User: The target is an acyl carrier protein from Rhodospirillaceae: MSDVESKIYDIIVEKTNIDRAKLTREASLSELEISSLDFVEIVFAVEEEFDIEVPYNANTQDQDFKALGDIVGAVEKLVEERG

My starting antibody Fv is: VH: EVQLVESGGGLVQPGGSLRLSCAASGFTFSKAFMNWVRQAPGKGLEWVGEILIRAKKYTTHYAESVKGRFTISRDDSKNSLYLQMNSLKTEDTAVYYCARNLFGIYSLYEEDEGTNPWGQGTTVTVSS VL: DIVMTQTPLSLSVTPGQPASISCKSSQSILRYVGIIFLNWVLQKPGQSPQRLIYEASKRASGVPDRFSGSGSGTDFTLKISRVEAEDVGVYYCMQTLDLPTFGQGTKLEIK

Where is the site?

Advisor: All structures and outcomes here are computed, not measured. Numbering is sequential along each chain, and antibody residues are marked heavy or light.

Heavy CDR3 covers the target helix bearing Val40, Val43 and Phe44, while light CDR1 meets target Phe39 and Phe65. Both chains surround target loop residue Tyr56, and heavy Lys56 pairs with target Glu47. Each design builds on the parent, the best so far.

User: What do heavy Ser30Arg, heavy Tyr106Leu and light Tyr32Trp do?

Advisor: The modelled interface deteriorates sharply. Leucine cannot reproduce heavy Tyr106's hydrogen bond to target Glu47, but no reliable pose emerges to establish the cause.

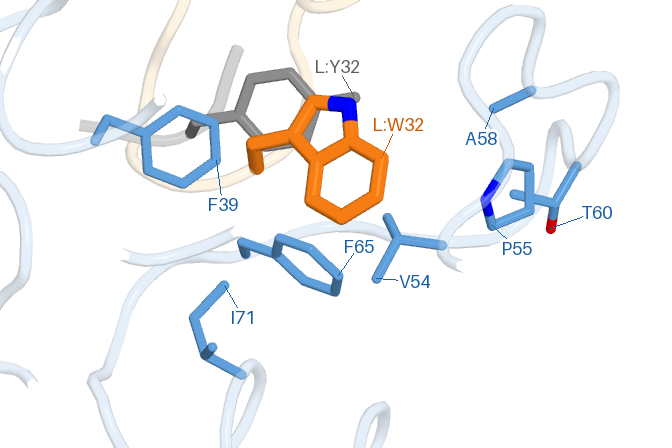
Light Tyr32Trp near target Phe39 and Phe65, with the old side chain gray, the new orange and the target blue. These views use one predicted model apiece and draw its polar contacts as dashes; the text follows the consensus of the predictions, so the two can differ.

User: Heavy Ala55Arg with light Val33Ile?

Advisor: The modelled interface improves, and both edits carry forward. The arginine forms a salt bridge with target Glu47. The longer isoleucine keeps target Ile34 and Phe39 and reaches Leu29, probably filling that hydrophobic patch better.

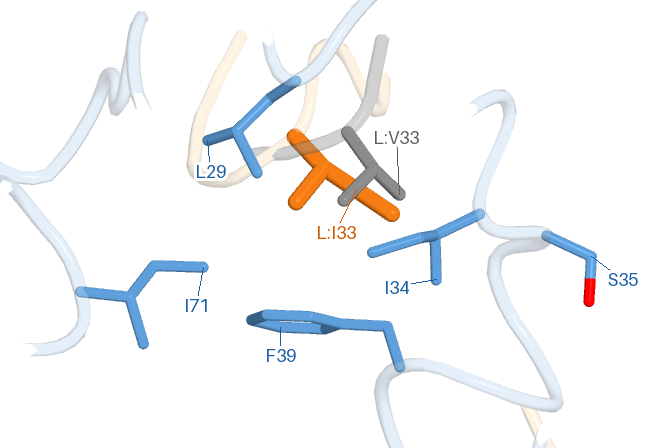
Light Val33Ile beside target Leu29, Ile34 and Phe39.

User: Light Tyr32Trp and Asp98Glu?

Advisor: The modelled interface deteriorates. Tryptophan still meets target Phe39 and Phe65 but loses tyrosine's hydrogen bonds with Gln63 and the Phe65 backbone. Glutamate trades a hydrogen bond to target Asn57 for contact with Thr60.

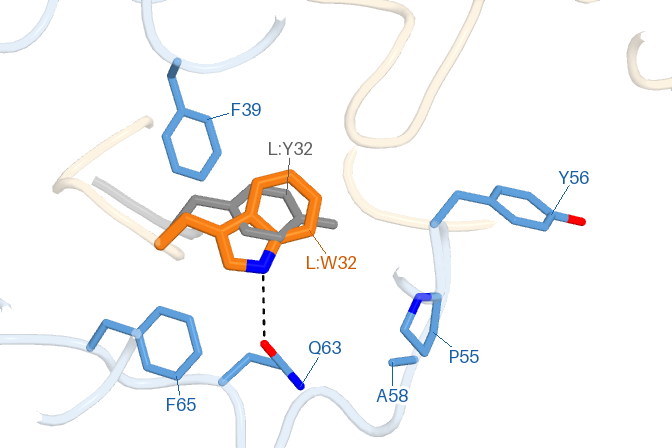
Light Tyr32Trp with target Phe39, Gln63 and Phe65.

User: Heavy Arg54Lys and Lys56Arg, plus light Asp98Tyr?

Advisor: These improve the modelled interface, giving a new parent. Heavy Arg56 keeps the Glu47 bridge and adds a hydrogen bond to target Val54's backbone, although heavy Arg55 loses its bridge. Light Tyr98 leaves target Asn57 to lie along Ala58 and Asn59 and hydrogen-bond to Asp62, which also pairs with light Arg31. Heavy position 54 makes no lasting contact either way.

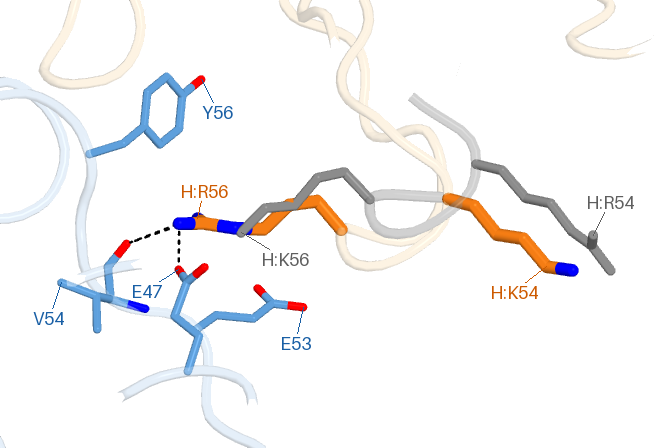
Heavy Lys56Arg and Arg54Lys with target Glu47, Glu53 and Val54.

User: Heavy Leu52Trp and Tyr106Trp, with light Leu97Pro?

Advisor: The modelled interface deteriorates badly, leaving no dependable pose. Both heavy positions touch target Tyr56 in the parent, so tryptophans may crowd it. Proline might distort the light backbone that bonds to target Ala58.

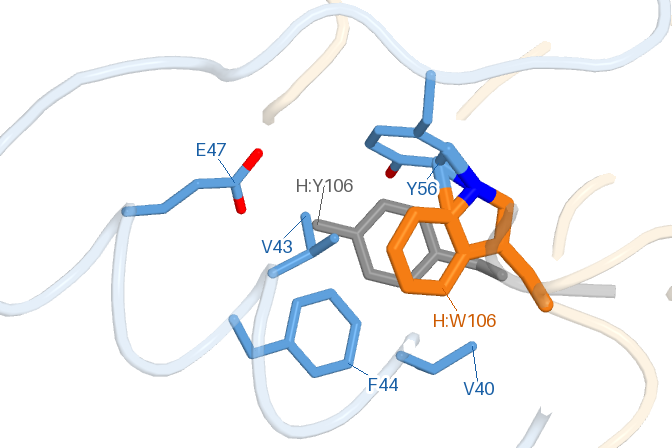
Heavy Tyr106Trp near target Phe44, Glu47 and Tyr56.

User: What about heavy Leu52Arg and Ile105Phe?

Advisor: Again the modelled interface deteriorates steeply, and the pose is uncertain. Both original side chains rest against target Tyr56, where added charge or bulk may fit poorly.

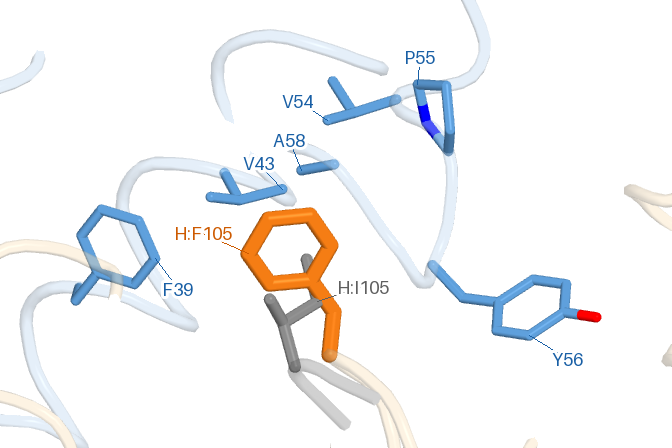
Heavy Ile105Phe near target Val43 and Tyr56.

User: Heavy Ile105Leu with light Arg31Ser and Tyr98Ser?

Advisor: The modelled interface deteriorates greatly. Both serines lose their predecessors' bonds to target Asp62, presumably being too short. The leucine keeps target Tyr56 while swapping Val43 for Phe39.

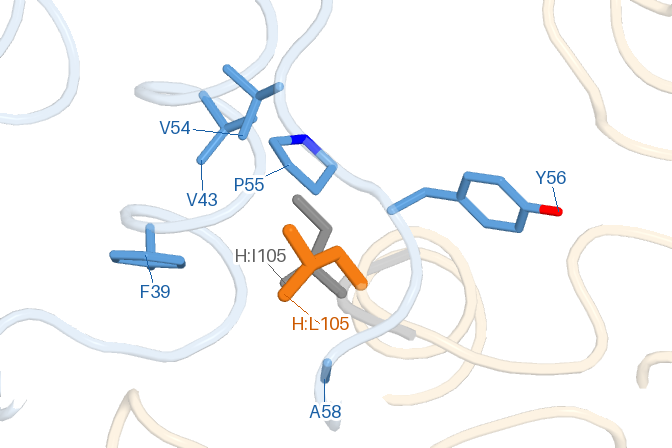
Heavy Ile105Leu among target Phe39, Val43 and Tyr56.

User: Heavy Arg56Lys with light Tyr98Gln and Leu99Gly?

Advisor: Here the modelled interface deteriorates. Lysine retains the bridge to target Glu47 but not the Val54 bond, and both light positions release the target loop around Asn59.

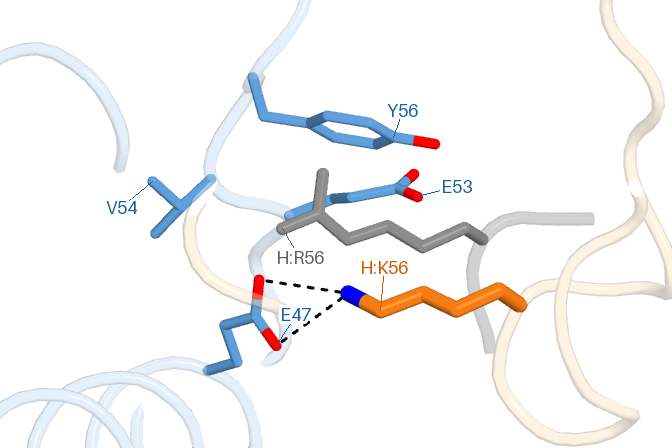
Heavy Arg56Lys beside target Glu47 and Val54.

User: Heavy Leu52Arg, Lys54Arg and Arg55Ala?

Advisor: A large deterioration of the modelled interface follows. Heavy Arg52 abandons target Tyr56 for a salt bridge with Glu53, the pose moves, and heavy Phe33 and Glu50 lose Tyr56 too. The new bridge apparently cannot compensate. The other edited positions make little contact before or after.

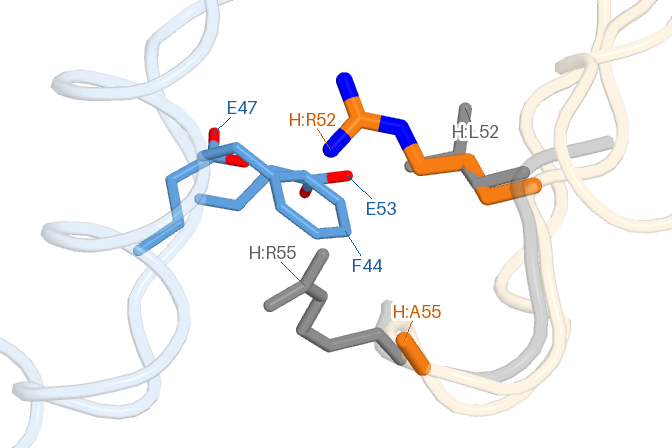
Heavy Arg55Ala and Leu52Arg near target Glu47 and Glu53, with the old binder overlaid on the new pose.

User: Heavy Arg55Ala and Arg56Lys?

Advisor: Reverting both makes the modelled interface deteriorate sharply. The bond to target Val54 disappears, as do several contacts with Tyr56. Heavy Arg55 only grazes the target in the parent, but its charge may suit this acidic patch.

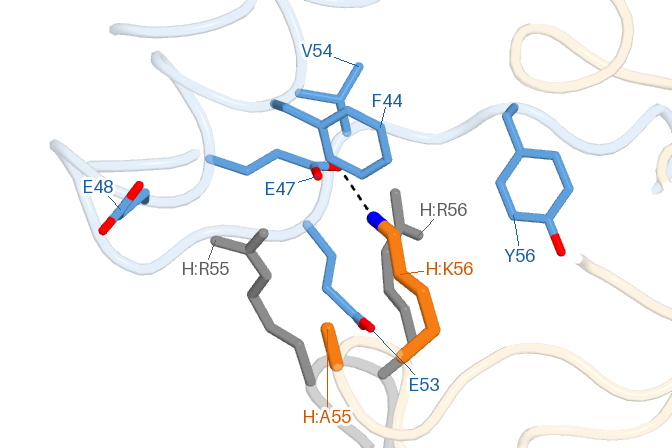
Heavy Arg56Lys and Arg55Ala near target Glu47, Glu48 and Glu53.

User: Heavy Ile105Tyr and Tyr106Val, plus light Leu97Arg?

Advisor: The modelled interface deteriorates severely. The replaced residues cover target Val43, Phe44, Tyr56 and Ala58, but without a trustworthy pose, disrupted packing is only an inference.

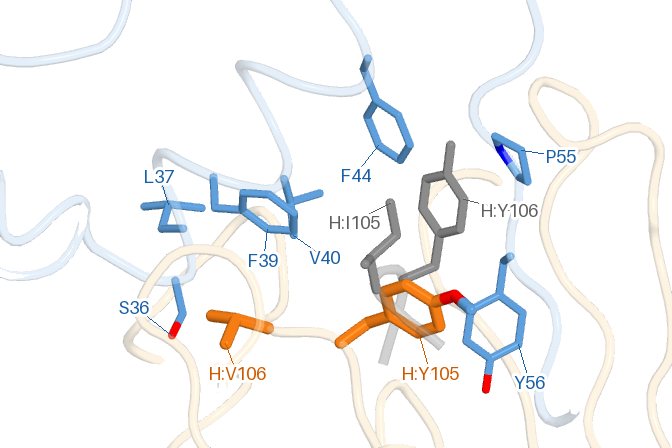
Heavy Ile105Tyr and Tyr106Val near target Phe39, Phe44 and Tyr56.

User: Heavy Arg56Lys and Leu108Phe, with light Leu99His?

Advisor: This design's modelled interface deteriorates greatly. Lysine adds a bridge to target Glu53 but loses Val54, phenylalanine loses Val40, and histidine loses Asn59. Heavy Ile105 also parts from target Tyr56.

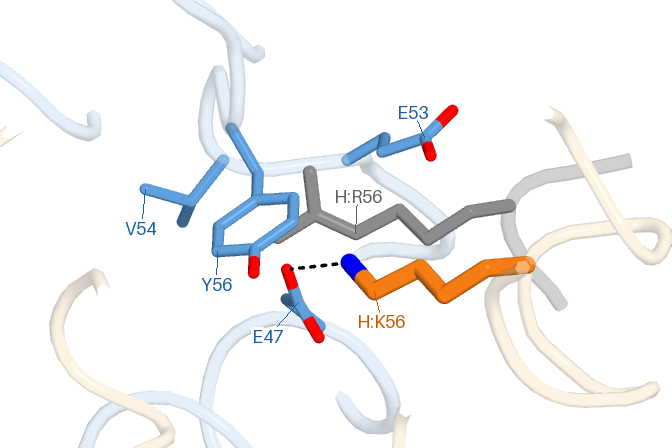
Heavy Arg56Lys with target Glu47, Glu53 and Val54.

User: Heavy Tyr109Phe and light Ile35Val?

Advisor: The modelled interface deteriorates. Both smaller side chains cover less of the target helix: phenylalanine loses Leu37, while valine loses Phe39 and only brushes Ser36.

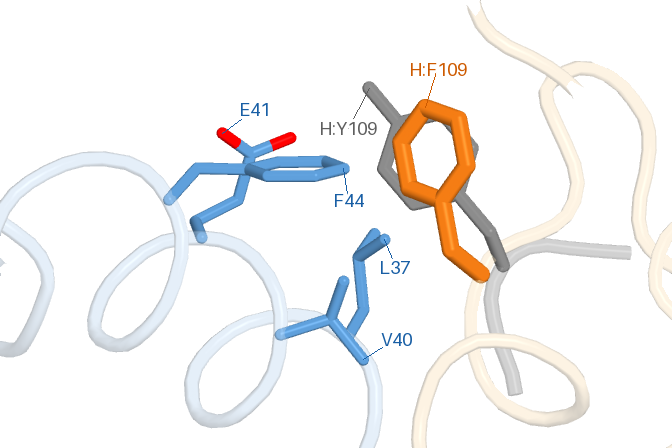
Heavy Tyr109Phe beside target Leu37, Val40 and Phe44.

User: Light Ile33His, Leu97His and Tyr98Arg?

Advisor: With these, the modelled interface deteriorates steeply. Light His33 loses target Ile34 and may be too polar there. Light Arg98 bridges to target Asp62 while light Arg31 lets go, suggesting competition. Light His97 preserves the contacts with target Ala58.

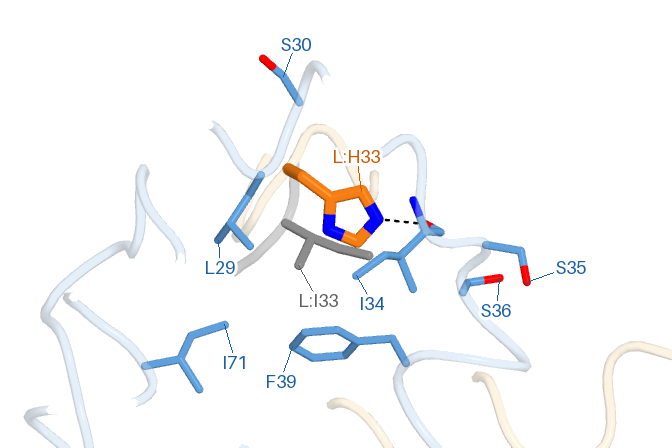
Light Ile33His near target Leu29, Ile34 and Phe39.

User: Heavy Ile105Leu with light Arg31Ser and Tyr32Gly?

Advisor: The modelled interface deteriorates badly. Serine gives up the bridge to target Asp62, and glycine removes the ring against Phe39 and Phe65. The antibody repositions, and several heavy residues, including Leu105, lose target Tyr56.

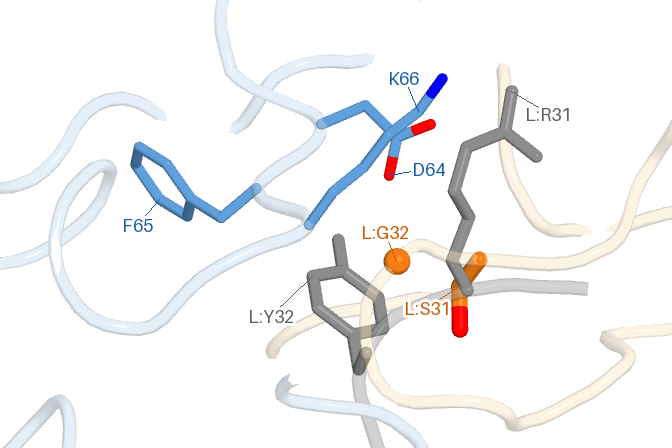
Light Tyr32Gly and Arg31Ser near target Asp64 and Phe65, with the old binder overlaid on the new pose.

User: Light Arg31Tyr and Ile33Val?

Advisor: The deterioration of the modelled interface is large. Uncharged tyrosine meets target Phe39 instead of Asp62, which also loses its bond from light Tyr98. Valine falls short of target Ile34.

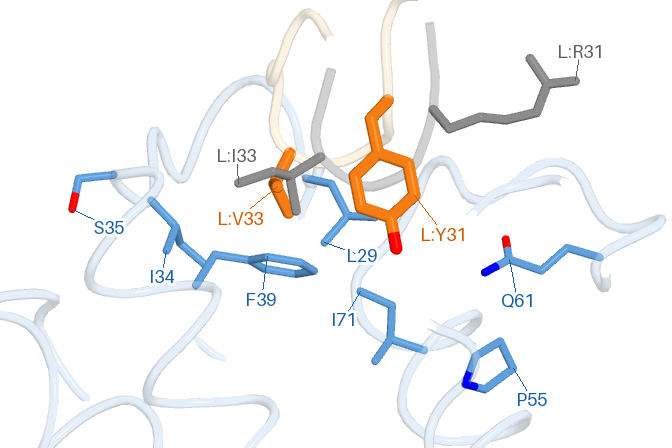
Light Ile33Val and Arg31Tyr with target Leu29, Ile34 and Phe39.

User: Heavy Ile105Leu and Tyr109Gln, plus light Leu99Trp?

Advisor: The modelled interface improves, and this becomes the parent. Leucine keeps target Val43 and Tyr56 and adds Phe39 and Val40. Glutamine retains only target Phe44, tryptophan preserves the Asn59 contacts, and light Tyr32 gains bonds to the backbones of target Asn57 and Phe65. Leucine's broader packing may help, but no design isolates it, and it fares poorly in both designs containing light Arg31Ser.

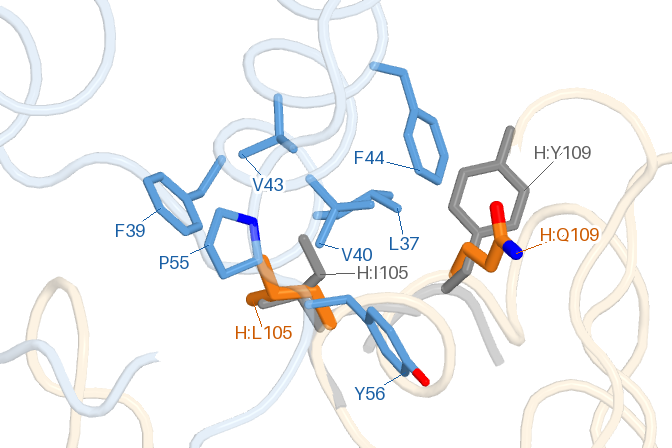
Heavy Ile105Leu and Tyr109Gln along target Phe39, Val40, Val43 and Phe44.

User: Heavy Leu108Phe with light Arg31Tyr?

Advisor: The modelled interface deteriorates. Phenylalanine touches target Ser36 instead of Val40, the Asp62 bridge disappears, and light Tyr32 loses its new hydrogen bonds.

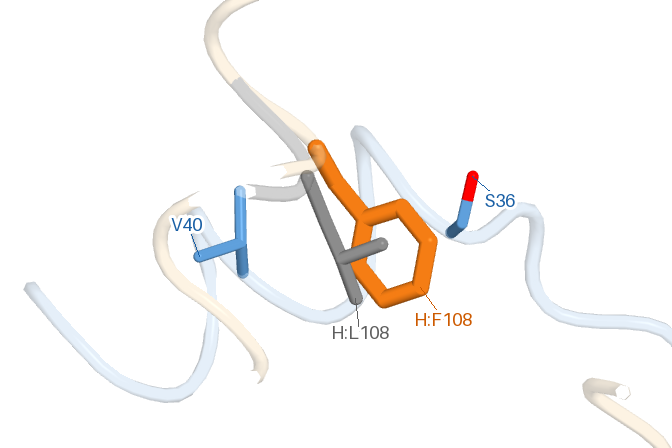
Heavy Leu108Phe beside target Ser36 and Val40.

User: Which design is best overall?

Advisor: The one carrying heavy Arg54Lys, Ala55Arg, Lys56Arg, Ile105Leu and Tyr109Gln with light Val33Ile, Asp98Tyr and Leu99Trp. Its modelled interface improves greatly on the start and is confidently predicted: VH: EVQLVESGGGLVQPGGSLRLSCAASGFTFSKAFMNWVRQAPGKGLEWVGEILIKRRKYTTHYAESVKGRFTISRDDSKNSLYLQMNSLKTEDTAVYYCARNLFGLYSLQEEDEGTNPWGQGTTVTVSS VL: DIVMTQTPLSLSVTPGQPASISCKSSQSILRYIGIIFLNWVLQKPGQSPQRLIYEASKRASGVPDRFSGSGSGTDFTLKISRVEAEDVGVYYCMQTLYWPTFGQGTKLEIK

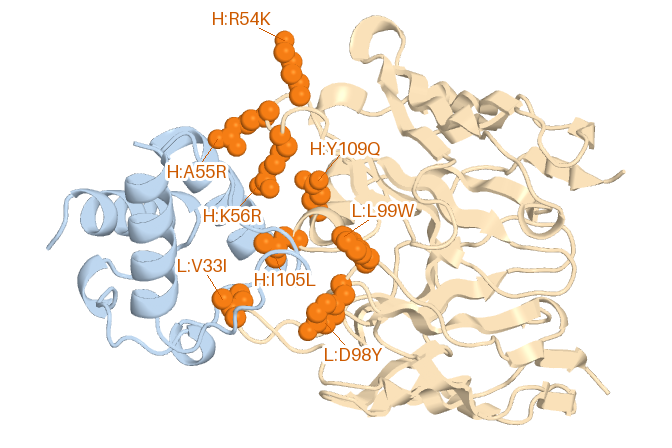
The final complex, with the target pale blue, the binder pale orange and changed side chains as orange spheres.

User: What does this target want from a binder?

Advisor: The predictions favor a snug hydrophobic center with positive charges at its edges, though grouped edits leave individual contributions uncertain.

Target Tyr56 is enclosed by heavy Phe33, Leu52, Phe103, Leu105 and Tyr106, with a hydrogen bond from heavy Glu50. The target helix and neighboring patch suit aliphatic residues at heavy 105 and 108 and light 33 and 35, with tyrosines at heavy 106 and light 32. Arginines at heavy 55 and 56 pair with target Glu47, and light Arg31 with target Asp62. Large side chains at light 98 and 99, here tyrosine and tryptophan, hold the target's Asn59 loop.

The predictions disfavor added bulk or charge at heavy 52, aromatics at heavy 105 or 108, replacing those arginines or tyrosines, and gaining a salt bridge at the cost of packing around target Tyr56.